Researcher: What is the target, and where does the binder sit?

Modeller: It is a PsbP C-terminal domain-containing protein, possibly just one domain of it. The site spans several strands and the helices and loops around them. All structures and outcomes here are computed predictions, with no binding measurements behind them.

Researcher: The target sequence is: MTRAFPISMRALRVSALGFLIAGLASAAPLKLSNLPVTVEPNEKLLTLTPAGIRSAFPSAAGRPGAVFMTEDRKVSVALEWRAGKLAPNEVEKLVAQFPAVIRAQVPGVKALKADLVQLGGRSWAQFIFTTPGQGDDLRRELLMTSAGGRILVMTIAGNVRDYSRNEALIRNFAGNVRVN

The starting design, a 65-residue minibinder, is: MSKKLEKLDDLLYKIFKKITKKRVDEVFKKEGFKDGESVISKRPIRDLAEKFYYQIRIENKLFKK

In silico complex, binder last:
Amino acid sequence: MTRAFPISMRALRVSALGFLIAGLASAAPLKLSNLPVTVEPNEKLLTLTPAGIRSAFPSAAGRPGAVFMTEDRKVSVALEWRAGKLAPNEVEKLVAQFPAVIRAQVPGVKALKADLVQLGGRSWAQFIFTTPGQGDDLRRELLMTSAGGRILVMTIAGNVRDYSRNEALIRNFAGNVRVN
Amino acid sequence: MSKKLEKLDDLLYKIFKKITKKRVDEVFKKEGFKDGESVISKRPIRDLAEKFYYQIRIENKLFKK
């Protein structure tokens, strides 16, 4: 091995720079085939196969249309286009009414946020809360909007520690979900 | 996918729907939310509440050993 550092270092730097530039320009929107949704793919989010989704959600009645997970499998994002009707002007009613239902349904729930937010040019009802878990609390975020007059739900879940560690990735992904 | 597991989950889901309907009605009464203010206003809340309850059970399977 010769000490050809100048040449090897230059070639290595050029390759690294080219890779970084190409990587930054590679994100393209993905229209999901089974949901009225376009997402921005991210190499740090795993996409579950249909078989993986069926394994995790055996009942068709509760099965999301798409599921993404962090590489460590500690935080999940699920998208479901439900048959239930929701008009665009009713999304705000969810913000006002749903927290009382969450508190009644879930022992030990601690509500952190309930608000109307803008994501991808559309209003979403956002609910963030924690529930007791094994050692760590579980953090959940529900985002709900009207798509084609039906309920579209994005559910993000993980324990508080893992959610915090993945916050920027999750915010970026969720903020780029667009309704078709 | 096991048909026995799917049938059990379907039964549990039906039970959750029934419980959720009763719970939402109780919450609306307690909080003074007007029933029928919109034909749809209680329905989306029922739908989401039953999904949420079911989802918590499934998430426990995904995140526990």

Does the first candidate, Y13E+D47E+E50K, help or hurt binding?

Modeller: It is predicted to hurt. In the starting design, binder Tyr13 rests on target Ala61, while binder Asp47 forms a salt bridge with target Arg82, which Glu50 grazes. Lys50 might repel that arginine, but the candidate has no reliable pose to check this against.

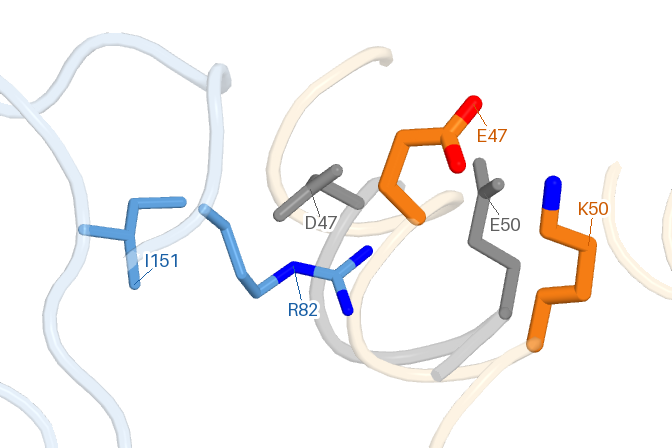
D47E and E50K near target Arg82 and Ile151, with old side chains gray, new ones orange and target residues blue. The close-ups each come from a single predicted structure, whose polar contacts are dashed; the description keeps to bonds found in a majority of the models.

Researcher: Gain, loss or no change from A49G?

Modeller: A predicted loss. Binder Ala49, in the second helix, only brushes target Phe98, Val101 and Gln105, yet with glycine the placement becomes uncertain. Glycine's flexibility may weaken the helix.

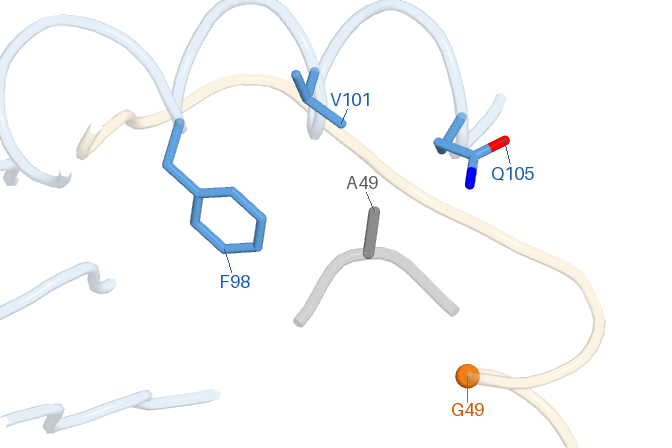
A49G laid onto the earlier pose, with target Phe98, Val101 and Gln105.

Researcher: How does I40F+Q55E+I56F look?

Modeller: Poor; predicted binding deteriorates. In the baseline, binder Ile40 meets target Glu90, Gln55 meets target Phe57, and Ile56 meets target Val106 and Arg140. Two added rings and a charge may fit badly, though no dependable pose shows how.

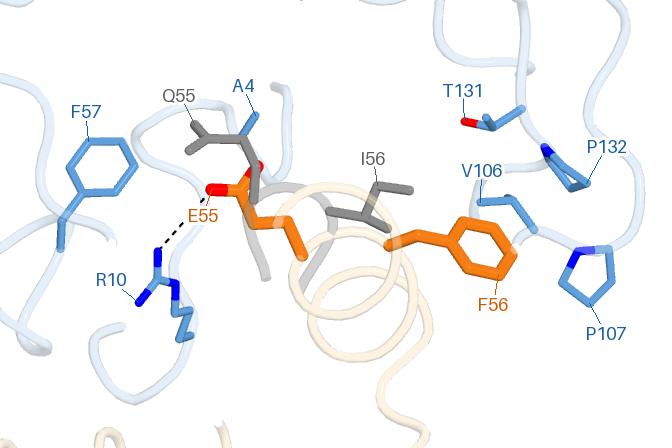
I56F and Q55E with target residues including Phe57, Val106 and Pro107.

Researcher: Does D47M+L48E+F52I help or hurt?

Modeller: Neither, by prediction. That is surprising: binder Asp47 gives up its charge, and Leu48 and Phe52 both face greasy target residues, including Phe98 and Leu142 respectively, where glutamate should be unwelcome. The new pose is uncertain, so contacts cannot explain the tie. The starting design remains the baseline.

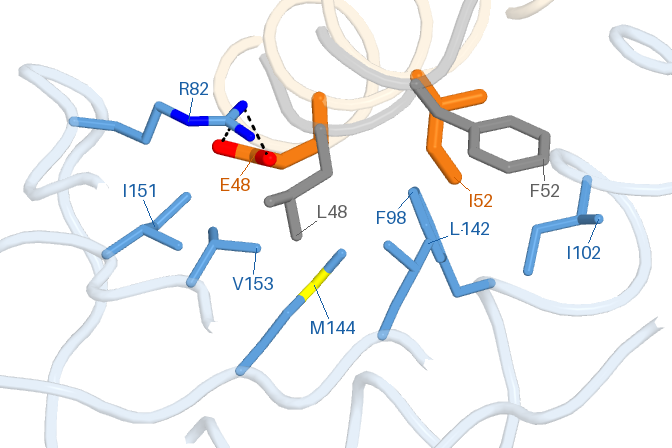
L48E and F52I with target Phe98, Ile102, Leu142, Met144 and Ile151.

Researcher: Gain, loss or no change from V39G+L48M+K61R?

Modeller: A large predicted gain, making this the baseline. Binder Met48 keeps leucine's contacts with target Phe98, Met144 and Ile151 and trades Leu94 for Val153; its flexible chain may suit that hydrophobic patch. Binder Arg61 reaches target Ala56 and Pro58, where lysine had no lasting contact. Position 39 stays off the interface. The credit cannot be divided among the three.

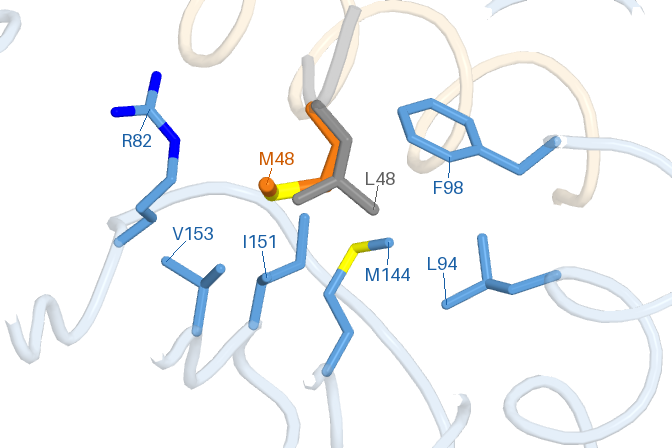
L48M among target Leu94, Phe98, Met144, Ile151 and Val153.

Researcher: How does Y13V+E31V+K51R look?

Modeller: Very poor; modelled binding falls sharply. Binder Tyr13 lay on target Ala61 and Gly62 and hydrogen-bonded to Arg82, whereas valine hardly reaches the surface. Binder Val31 loses target Ala100. Binder Arg51 bonds to the backbone of target Ala61, but forfeits lysine's salt bridge with Glu80 and sits near the like charge of Arg82.

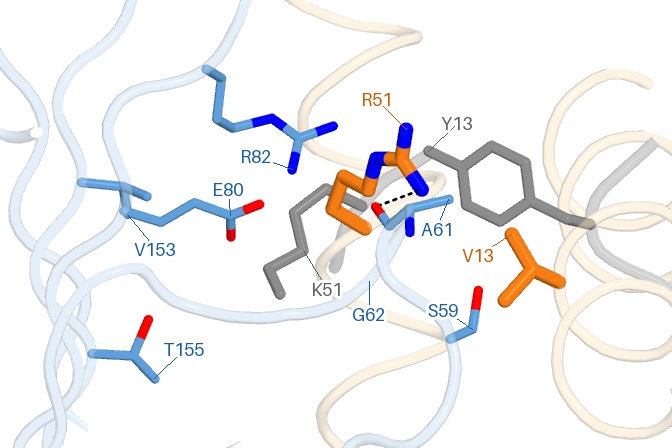
K51R and Y13V with target Ala61, Gly62, Glu80 and Arg82.

Researcher: Does D9R+S41K+D47N help or hurt?

Modeller: It is expected to hurt badly. Binder Asn47 swaps the salt bridge with target Arg82 for hydrogen bonds, and Lys41, like serine, only skims the target. Binder Arg9 loses aspartate's hold on target Pro58 and Ser59, and its neighbours let go too, so loosening of the first helix may matter.

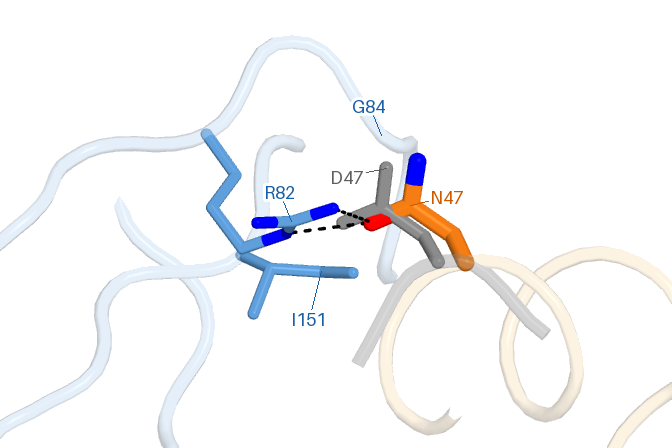
D47N with target Arg82, Gly84 and Ile151.

Researcher: Gain, loss or no change from S38Q+F52W+E59Y?

Modeller: A computed loss. Binder Trp52 keeps target Phe129 and Leu142 but exchanges Val106 and Arg140 for Phe98 and Ile102. Binder Tyr59 leans on target Phe57 and Ala157, abandoning the salt bridge to Arg140, while position 38 still just grazes target Lys93. The bulkier rings may not repay the lost contacts with Arg140.

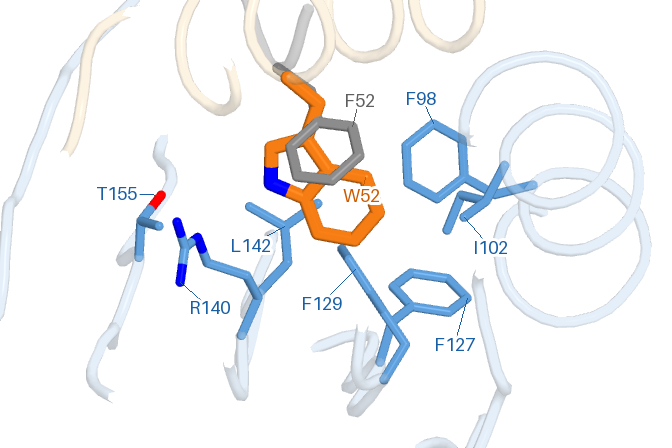
F52W with target Phe98, Ile102, Phe129, Arg140 and Leu142.

Researcher: How does E6I+D10L+I56W look?

Modeller: Poor, with weaker predicted binding. Binder Ile6 loses target Pro58, and Leu10 cannot make aspartate's hydrogen bond to target Ser59. Binder Trp56 keeps target Val106 but trades Arg140 for Pro107. The whole pose shifts, perhaps to accommodate the ring or because the first helix is less anchored.

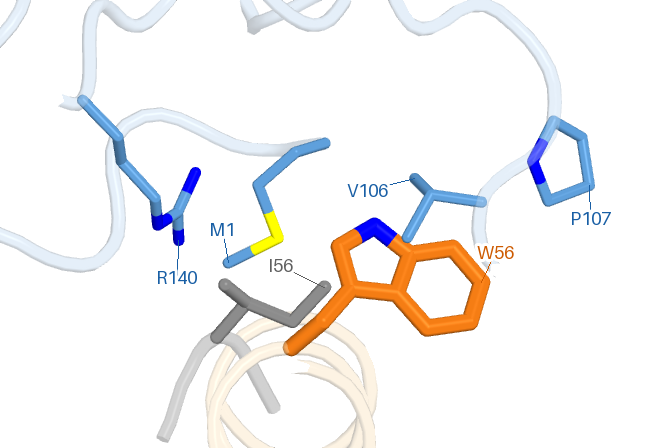
I56W with target Val106, Pro107 and Arg140.

Researcher: Does D9E+E59F+F63E help or hurt?

Modeller: The prediction is that it hurts. Binder Glu63 takes over the salt bridge to target Arg140 from position 59, where phenylalanine finds no steady partner. But Phe63's packing against target Met69, Lys74, Val75 and Ser76 disappears, plausibly the greater cost. Binder Glu9 keeps target Pro58 and loses Ser59.

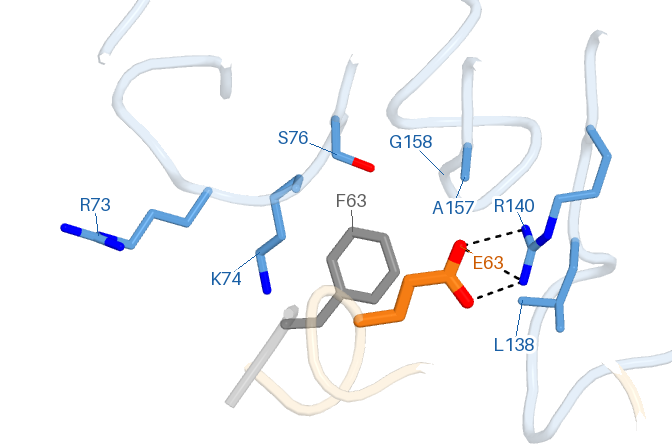
F63E with target Lys74, Ser76, Leu138 and Arg140.

Researcher: Gain, loss or no change from I40V+F52L+K65L?

Modeller: A predicted gain, and all three carry forward. Binder Val40 extends its loop's contact from target Glu90 to Lys93 and Leu94, with a backbone hydrogen bond to Gln97. Binder Leu52 covers less than phenylalanine did, touching target Ile102 and Val106. Binder Leu65, previously a free lysine, meets target Ala56 and bonds through its backbone to Arg73. The added contacts at either end may account for the gain.

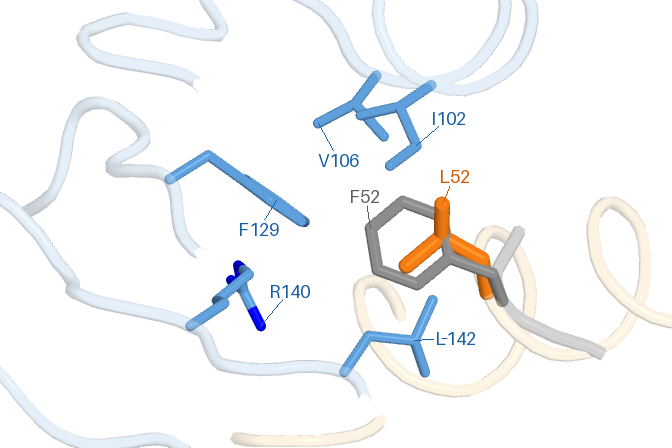
F52L with target Ile102, Val106, Phe129, Arg140 and Leu142.

Researcher: How does A49V+I56V+L62K look?

Modeller: Very poor; expected binding drops steeply, and no trustworthy pose remains. Binder Leu62 nestled against target Ala56, Phe57, Val67, Met69 and Ser76, a largely nonpolar setting ill suited to lysine. Valine also shortens binder Ile56 beside target Val106, and may strain the helix at Ala49, whose backbone bonded to target Gln105.

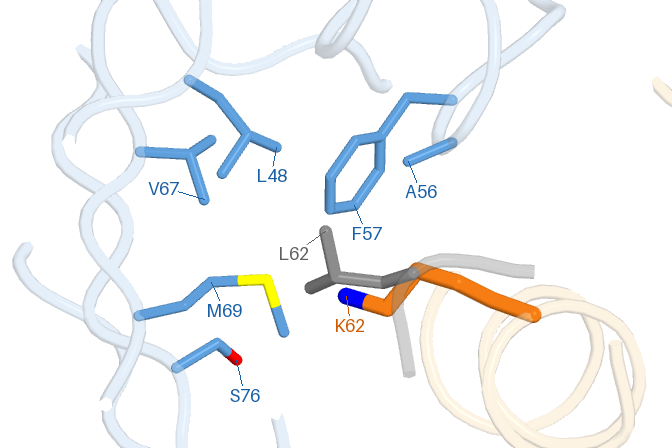
L62K with target Ala56, Phe57, Val67, Met69 and Ser76.

Researcher: Does F33W help or hurt?

Modeller: It is predicted to help, and joins the baseline. Either ring in this binder loop rests on target Gln97, and tryptophan may cover it more fully. Elsewhere, binder Pro44 gains target Lys85 and Arg61 regains target Pro58. This lone substitution earns the credit, though its mechanism is unclear.

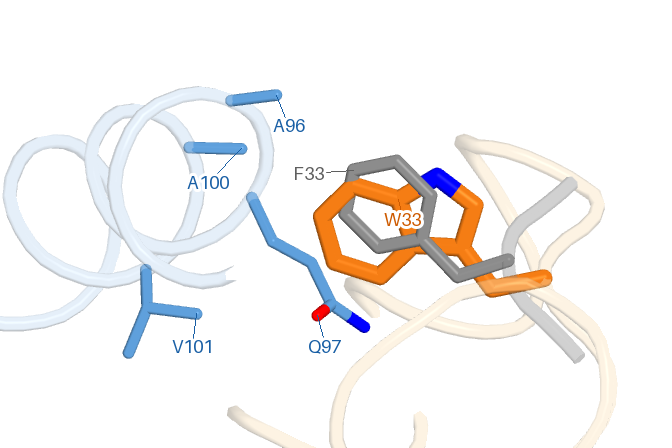
F33W with target Ala96, Gln97, Ala100 and Val101.

Researcher: Gain, loss or no change from L5M+E6T+Y13R+Y54T?

Modeller: A modelled loss. Binder Arg13 stays on target Ala61 and bonds to its backbone, but loses tyrosine's hydrogen bond to Arg82. Binder Thr54 no longer reaches target Ser59 and Gly62, and positions 5 and 6 ease away from target Pro58. Together these suggest a weaker hold on that target loop.

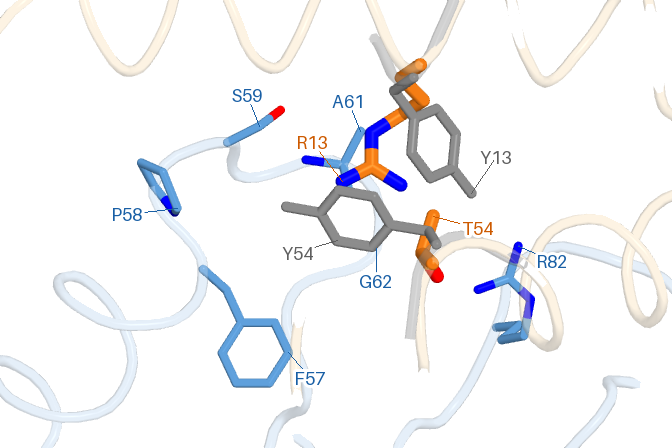
Y13R and Y54T with target Ser59, Ala61, Gly62 and Arg82.

Researcher: How does D47I+Y53L+Q55H+E59S look?

Modeller: Promising: predicted binding improves, and this becomes the baseline. Binder Ile47 lies against target Arg82 and Ser59 hydrogen-bonds to target Arg140, each replacing a salt bridge, so neither bridge seems essential. Binder His55 keeps target Phe57 and Thr155. Binder Leu53 withdraws somewhat from target Gln105, which Ala49 now presses against. These contacts do not clearly explain the gain.

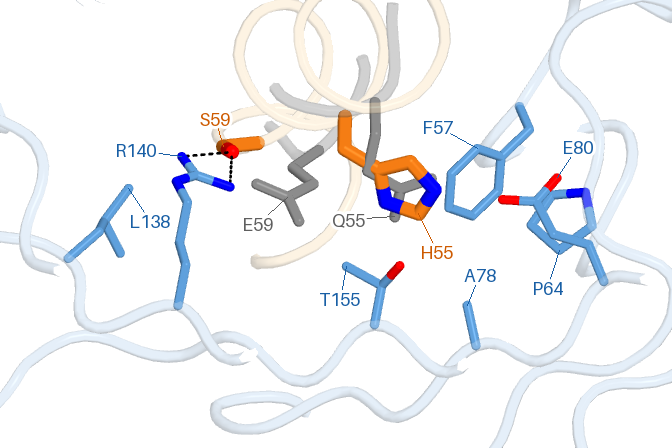
Q55H and E59S with target Phe57, Glu80, Arg140 and Thr155.

Researcher: Does W33F+H55Q+R61K help or hurt?

Modeller: Neither; predicted binding is about the same, so the baseline stays. Binder Phe33 still rests on target Gln97, and Lys61 loses target Pro58. Binder Gln55 keeps target Thr155 and trades Phe57 for a hydrogen bond to Glu80, which might offset the losses.

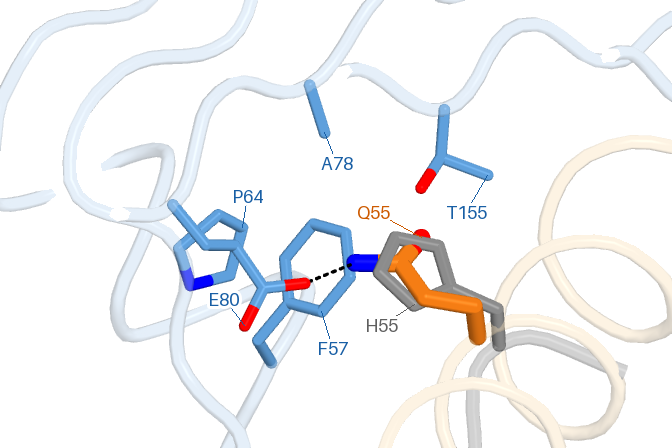
H55Q with target Phe57, Glu80 and Thr155.

Researcher: Which design is best overall?

Modeller: The one combining V39G+L48M+K61R, I40V+F52L+K65L, F33W and D47I+Y53L+Q55H+E59S. It has a confident modelled interface and is predicted to bind far better than the start.

Its sequence is: MSKKLEKLDDLLYKIFKKITKKRVDEVFKKEGWKDGESGVSKRPIRIMAEKLLYHIRISNRLFKL

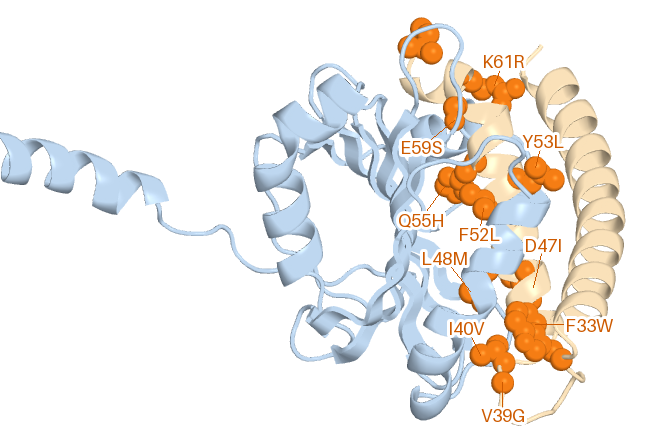
The final complex, with the target pale blue, the binder pale orange and side chains that differ from the start as orange spheres.

Researcher: What does this target want from a binder?

Modeller: The predictions favor a second helix with a hydrophobic face. Binder Ile45, Met48 and Leu52 cover the patch around target Phe98, Leu142 and Met144, Ile56 meets target Val106, and Leu62 and Phe63 settle around target Met69. In the preceding loop, they favor Trp33 on target Gln97 and a compact Val40 near target Leu94.

Polar contacts frame that face: binder Lys51 pairs with target Glu80, and Asp10 bonds to target Ser59. Binder Tyr13, Tyr54 and Arg61 also lie along the target loop from Pro58 to Gly62. Salt bridges from binder positions 47 and 59 appear optional.

They argue against glycine at binder position 49. More tentatively, since these substitutions come in groups, avoid charges at 62 and 63, tryptophan at 52, aromatic rings at 56 and 59, and replacing Tyr13 or Lys51.